User: The target is a PEP-CTERM protein-sorting domain-containing protein from Moorena: MKKLSKLTLTAALVTLGTVGANPALADTYLLDFEKDDAGKVLKAGTKTNIGEQWAKFGVHITSNKGSNHPLRLFNSNCGPDFGITCSGGDADLATGPSFGTKPQGNVLIINENTNEEPDDWAGGGIISFVFDQAVSVDYVTLLDIDENPKNKNGYLEAFLEDGTTEKQSLKFGTDNSLSTYRFRDIPEYSVTKLDIKLPGSGAVSGIKFRNFPEPPKPSKKVPEPTATLGLLMLGAMGAGSVFKRYK

The starting minibinder is: SEFDEADEMLANLTPDQFKEALKRARELILKGAKTSPEDYNRAMAFYDEVLRRYKEDKAKAKQ

Predicted starting complex, target first:
């Protein structure tokens, strides 16, 4: 017998606005992992977990891997063009003219372990870019998406504001290769989440996106469903059976 | 039951309420990722359920 738990979450739901008398200006961001949103230089090879460093730009980064495989920075300016041994001996993440690539500097990986020596995890996973508001994703650049015959499920998936998704398969290349991905058939300023499923090894080299300051919109009153949604999440009694605490 | 109430609530969302529900689900994903794998997976499942319900509602409206 399940019992209804009553837990109230307060949600303020009113946005009043005028239809724009002033033109909105887009902000363009190239997230290359070199500096945080305060302009502080980021160093690979530390135990700094990546996630909130660009929150002021309205983007948050997470993954489906737990704390044993944290998101970390890898310095791809290593190997023959730089005279520096790559972290963890992972020469497949090196960039530069010897590989026909431009140096990429810091790249984002799912780290193999929790120590400070970055090395990408062969098990792969999903890296999620979560946006505070709908953005336009101009491109994503991935490094070292090499062929894996047993794991062909690499993809990008853009989650749109209207509830639809747009998915594209990753291109398999050689070690050290760079691939750039664009979404061509989706509305501008529509992406609220971008998932990158790495089928195994690999790194995110960069993402370019535009935040468009939202013009004033007619507000709508949302009934108390946010309190109910909070109950679903907090009570482990969500409509998805994965919360599965039946009593 | 709690699930019956949740089903009714999700089935009655307007497009704007649906967008707000997905925004809340994204906030819970970020919170869960900082808390535990179990909380992250729970938040992801909720996101997927909201999305699934919206797709069902659109399919029913076309009948």
């Amino acid at each position: 017998m399940k019992k209804l738990s009553k837990l109230t979450l307060t949600a303020a739901l009113v946005t009043l606005g005028t239809v724009g008398a002033n033109p909105a200006l887009a902000d363009t961001y190239l997230l290359d992992f070199e500096k945080d949103d305060a302009g502080k230089v980021l160093k690979a090879g530390t135990k700094t977990n990546i996630g909130e460093q660009w929150a002021k730009f309205g983007v948050h980064i997470t993954s489906n891997k737990g704390s044993n495989h944290p998101l970390r920075l890898f310095n791809s300016n290593c190997g023959p063009d730089f005279g520096i041994t790559c972290s963890g001996g992972d020469a497949d993440l090196a960039t530069g003219p010897s590989f026909g690539t431009k140096p990429q500097g810091n790249v984002l990986i799912i780290n193999e372990n929790t120590n400070e020596e970055p090395d990408d995890w062969a098990g792969g996973g999903i890296i999620s870019f979560v946006f505070d508001q709908a953005v336009s994703v101009d491109y994503v650049t991935l490094l070292d998406i090499d062929e894996n015959p047993k794991n062909k499920n690499g993809y990008l998936e853009a989650f749109l504001e209207d509830g639809t998704t747009e998915k594209q398969s990753l291109k398999f290349g050689t070690d050290n290769s760079l691939s750039t991905y664009r979404f061509r058939d989706i509305p501008e300023y529509s992406v609220t989440k971008l998932d990158i499923k790495l089928p195994g090894s690999g790194a995110v080299s960069g993402i370019k996106f535009r935040n468009f300051p939202e013009p004033p919109k007619p507000s709508k009153k949302v009934p108390e469903p946010t309190a109910t949604l909070g109950l679903l999440m907090l009570g482990a009694m969500g409509a998805g059976s994965v919360f599965k605490r039946y009593k | 039951s709690e699930f019956d109430e949740a089903d009714e609530m999700l089935a009655n969302l307007t497009p704007d309420q649906f967008k707000e529900a997905l925004k809340r689900a994204r906030e819970l994903i970020l919170k869960g990722a900082k808390t535990s794998p179990e909380d992250y997976n729970r938040a992801m499942a909720f996101y997927d359920e909201v999305l699934r319900r919206y797709k069902e509602d659109k399919a029913k409206a076309k009948q």

What is the site like?

Expert: The target's strands present hydrophobic Val130 and Phe159 among polar His60, Thr62, Thr192 and Lys193. Its loops add acidic Glu52, Glu161 and Asp162, and a helix supplies Leu234. All structures and binding changes here are computed predictions, not measurements.

User: For the first round, what's the verdict on p.Ile29Thr/p.Pro37Leu?

Expert: Unfavourable, with weaker predicted binding. Binder helix 2 gains a hydroxyl and helix 3 loses a rigid proline, but their effects cannot be separated. Neither design docks reliably, and the start remains the incumbent, the best design so far.

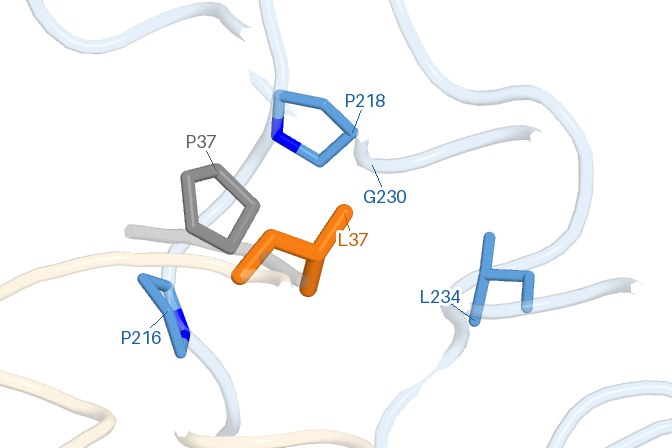
The p.Pro37Leu replacement near target Pro216, Pro218 and Leu234, with the old binder overlaid on the new pose (old side chain gray, new orange, target residues blue). The close-ups each come from a single predicted structure, whose polar contacts are dashed; the text follows the consensus of the predictions, so the two can differ.

User: Is p.Leu30Arg deleterious to binding?

Expert: Yes, it is predicted to be deleterious. A hydrophobic residue in helix 2 becomes long and positively charged, but there is no dependable pose to explain the loss.

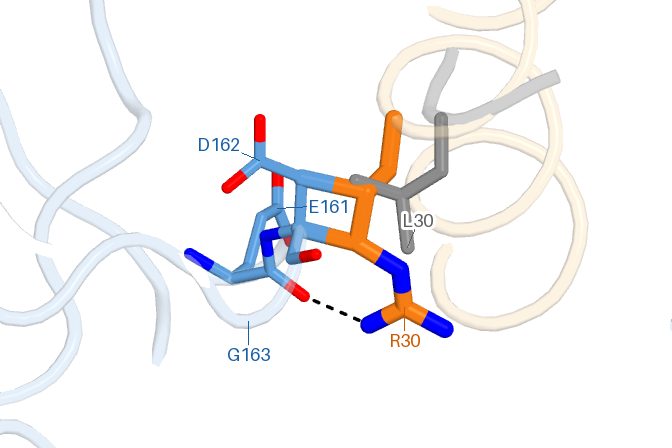
The p.Leu30Arg replacement near target Glu161, Asp162 and Gly163, old binder overlaid on the new pose.

User: Say p.Arg26Tyr goes into the binder. Gain, loss, or no real change?

Expert: A predicted loss. Helix 2 trades a positive charge for an aromatic ring, and the partners of both side chains are uncertain.

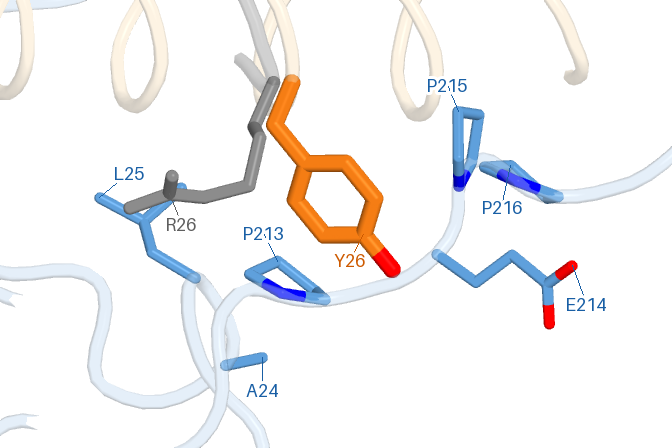
The p.Arg26Tyr replacement near target Leu25, Glu214 and Pro215, old binder overlaid on the new pose.

User: Can p.Phe3Leu/p.Lys34Gly out-bind the incumbent?

Expert: No, it is expected to fall short. Helix 1 loses a ring, and flexible glycine might loosen helix 2, but without a settled pose neither can be blamed.

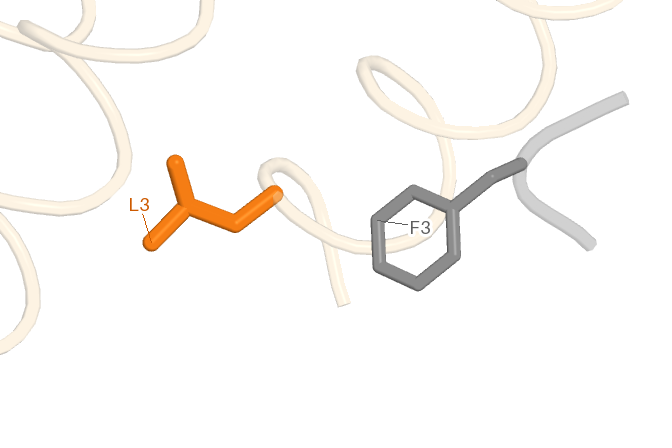
The p.Phe3Leu replacement, old binder overlaid on the new pose, with no target residue nearby.

User: What's the verdict on p.Gln17Trp?

Expert: Unfavourable: modelled binding weakens. A bulky indole replaces an amide in helix 2, and the binder's placement stays unresolved.

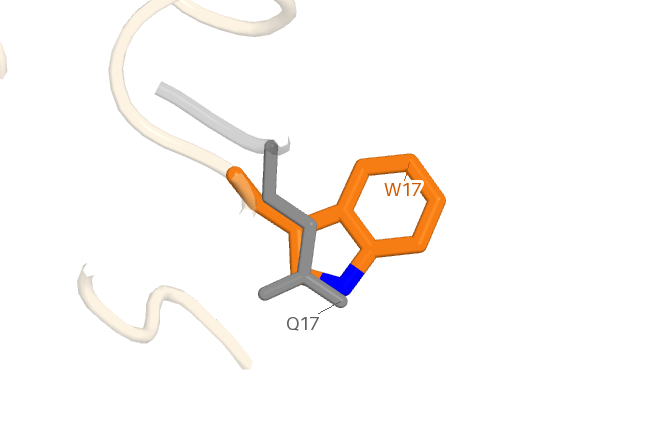
The p.Gln17Trp replacement, old binder overlaid on the new pose, with no target residue nearby.

User: Is p.Gln17Asp deleterious?

Expert: Yes, by prediction. A small acid and a large aromatic both trail glutamine here, so bulk alone seems an unlikely cause. No trustworthy contacts suggest another.

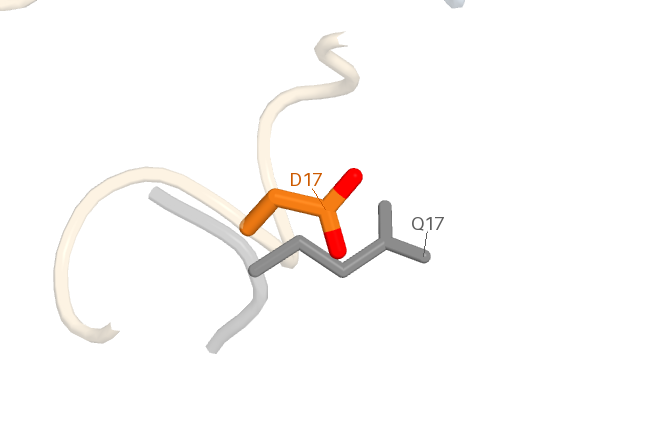
The p.Gln17Asp replacement, old binder overlaid on the new pose, with no target residue nearby.

User: Suppose the binder carries p.Phe46Ile. Gain, loss, or no real change?

Expert: No real change is predicted. This helix 3 position stays hydrophobic, docking stays uncertain, and the replacement is not kept.

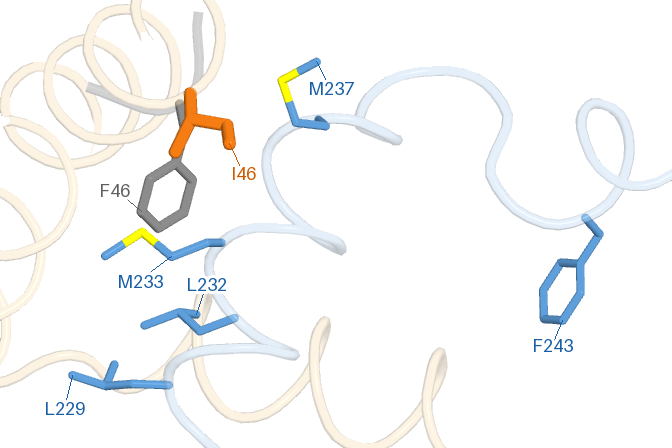
The p.Phe46Ile replacement near target Leu229, Met233 and Phe243.

User: Can p.Lys23His out-bind the incumbent?

Expert: No, its computed binding falls short. Histidine shortens this helix 2 side chain and largely removes its charge, but no reliable contact accounts for the result.

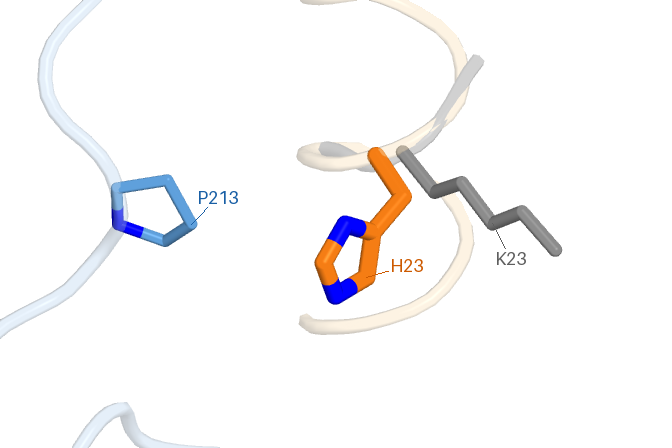
The p.Lys23His replacement near target Pro213, old binder overlaid on the new pose.

User: What's the verdict on p.Asp16Glu?

Expert: Neutral. Predicted binding is about the same. The acid in helix 2 grows by one carbon without settling the pose, so aspartate stays.

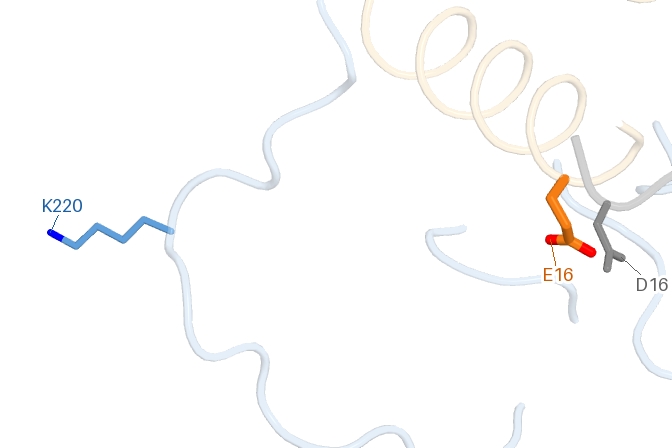
The p.Asp16Glu replacement near target Lys220.

User: Is p.Leu51Ser deleterious?

Expert: Yes, it is expected to be. Serine offers helix 3 less hydrophobic surface and less helical propensity, though uncertain docking leaves the cause open. The start is still the incumbent.

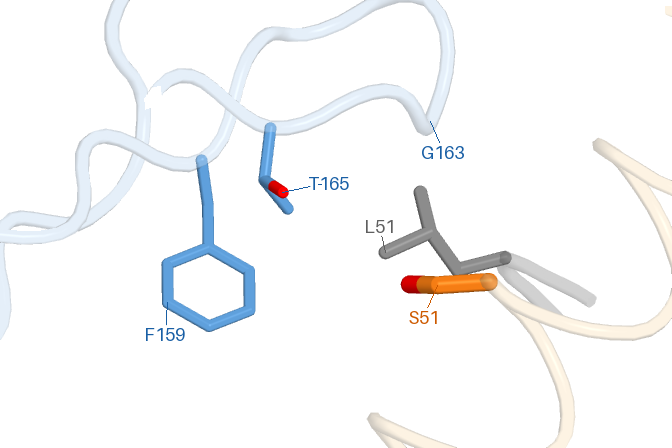
The p.Leu51Ser replacement near target Phe159, Gly163 and Thr165.

User: Say this round brings p.Leu30Ile. Gain, loss, or no real change?

Expert: A large predicted gain, making this the new incumbent. The leucine version has no well-defined placement, whereas now the binder docks with Ile30, in helix 2, against target His60 and Val130. The two side chains are equal in size, but isoleucine branches nearer the backbone, which may fit this strand surface better. Given that arginine loses here too, the position seems to need both hydrophobicity and a particular shape.

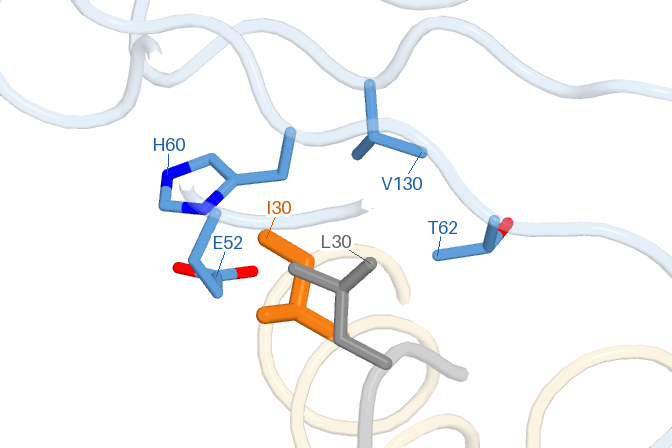
The p.Leu30Ile replacement near target Glu52, His60, Thr62 and Val130.

User: Can p.Asn41Gln out-bind that incumbent?

Expert: No, it ties in the predictions and is not kept. The binder repositions, but neither amide at this helix 3 position touches the target consistently, which may be why the extra length matters little.

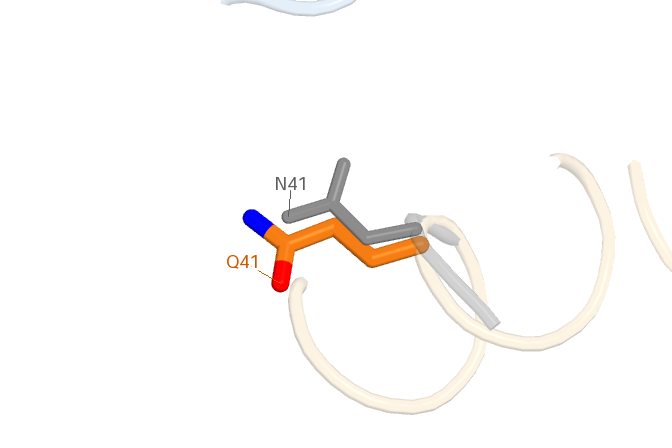
The p.Asn41Gln replacement, with no target residue nearby.

User: What's the verdict on p.Met9Lys?

Expert: Favourable: predicted binding improves, and the replacement carries forward. In helix 1, Met9 rests on target Thr228, while Lys9 lies against target Leu229, presumably through its hydrocarbon stem. The pose also moves. Binder Phe18 picks up packing against target Asp162 and Gly163 as binder Tyr54 gives it up, and binder Lys34 forms a salt bridge with target Glu52. The benefit may come from this rearrangement, since Lys9 makes no charge pair with the target itself.

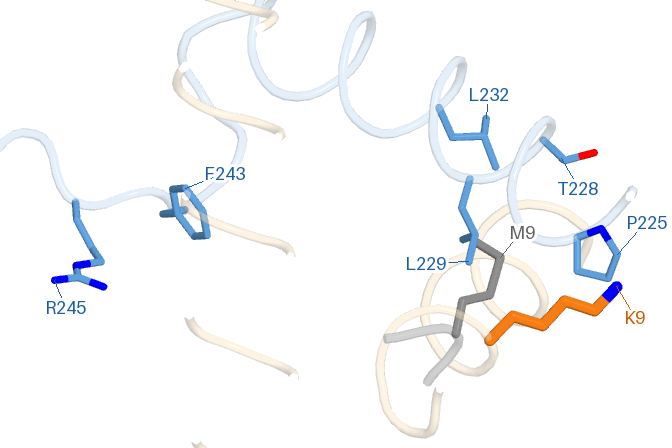
The p.Met9Lys replacement near target Thr228, Leu229 and Leu232.

User: Is p.Ile30Gln/p.Ala43Met deleterious?

Expert: Yes, severely so in the predictions. In the incumbent, Ile30 sits on target His60 and Val130, and Ala43 in helix 3 grazes target Leu234. The variant no longer docks reliably. A polar amide plausibly spoils the packing at position 30, but the larger methionine could also crowd the interface, and this round cannot distinguish the two. Neither is kept.

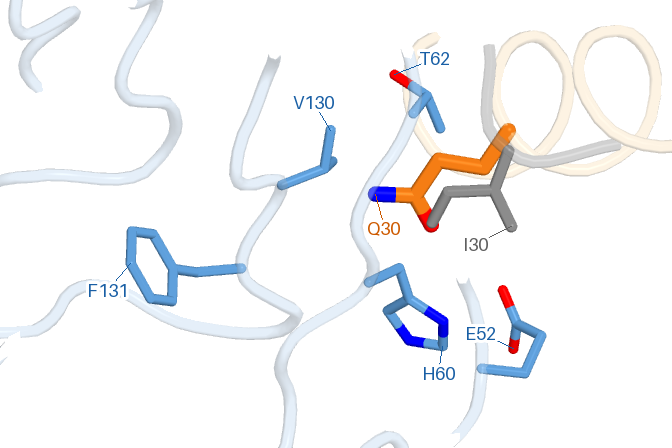
The p.Ile30Gln replacement near target His60, Thr62 and Val130, with the variant overlaid on the earlier design's pose.

User: Suppose p.Phe46Tyr/p.Tyr54His goes in. Gain, loss, or no real change?

Expert: A predicted gain, so both helix 3 replacements join the incumbent. Binder Phe46 nestles against target Gly230 and Met233, whereas the more polar Tyr46 only brushes target Leu234. Binder position 54 just skims target Asp162 either way. As the pose adjusts, binder Leu28 leaves target Leu234, and binder Tyr40 gains both packing and a hydrogen bond with target Thr62. That may outweigh the lost hydrophobic contacts, though neither replacement can be credited alone.

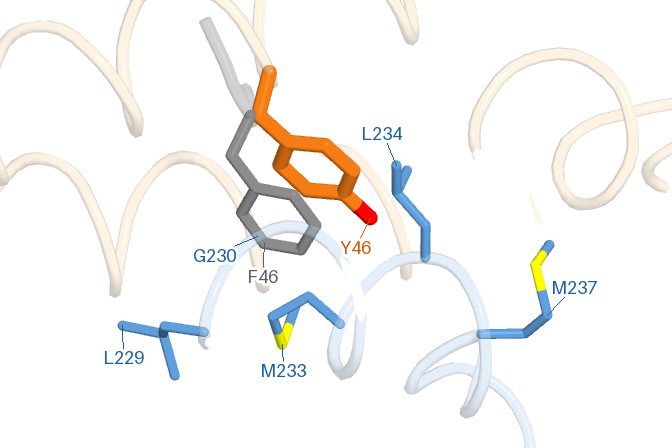
The p.Phe46Tyr replacement near target Gly230, Met233 and Leu234.

User: Can p.Tyr40Gln out-bind the incumbent?

Expert: No, it is predicted to fall far short. Tyr40, in binder helix 3, hydrogen-bonds to target Thr62 and lies across target Thr62, Ser63 and Asn64. In an altered pose, Gln40 retains the hydrogen bond and adds one to the backbone of target Ser63, but the packing disappears. This suggests that the broad, rigid ring matters even against polar residues, and that a flexible amide's hydrogen bonds cannot make up for it. Tyrosine stays.

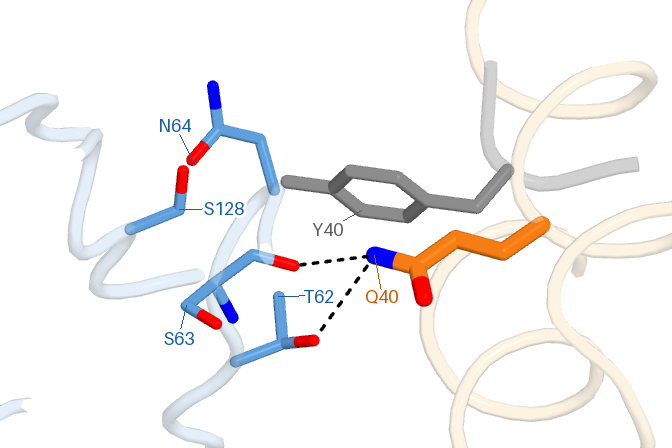
The p.Tyr40Gln replacement near target Thr62, Ser63, Asn64 and Ser128.

User: Which design is best overall?

Expert: The one carrying p.Met9Lys/p.Leu30Ile/p.Phe46Tyr/p.Tyr54His, with a confidently modelled interface and far better predicted binding than the start: SEFDEADEKLANLTPDQFKEALKRARELIIKGAKTSPEDYNRAMAYYDEVLRRHKEDKAKAKQ

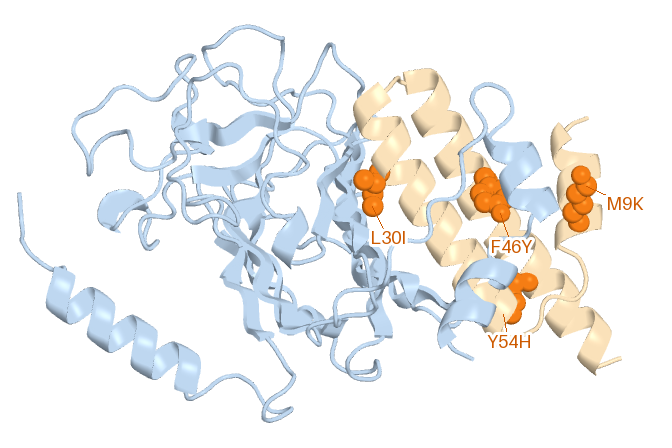
The final complex, with the target pale blue, the binder pale orange and side chains that differ from the start as orange spheres.

User: What does this target want from a binder?

Expert: The predictions most clearly favour isoleucine at binder position 30, against target His60 and Val130, and tyrosine at 40, combining ring packing with a hydrogen bond at target Thr62. They also favour binder Lys9 and the pairing of Tyr46 with His54, perhaps through how these seat the helices.

Other preferences rest mainly on modelled contacts. In binder helix 2, Arg26 stretches over target Val130 and Thr192 and hydrogen-bonds to the backbone of target Phe131. Binder Lys19 forms a salt bridge with target Glu161, while binder Lys34 ends up simply resting against target Glu52, and the binder's small Ala33 meets target Thr62. Large aromatic or aliphatic side chains cover the rest: binder Phe18 on target Asp162 and Gly163, and binder Tyr47 and Leu51 around target Phe159. Binder Lys23 sits near the like-charged target Lys217, yet histidine there does worse in the starting design.

The predictions argue against leucine, arginine and possibly glutamine at binder position 30, and against giving up the ring at 40 for extra hydrogen bonding. With less structural support, they also disfavour tryptophan or aspartate at 17, tyrosine at 26 and serine at 51.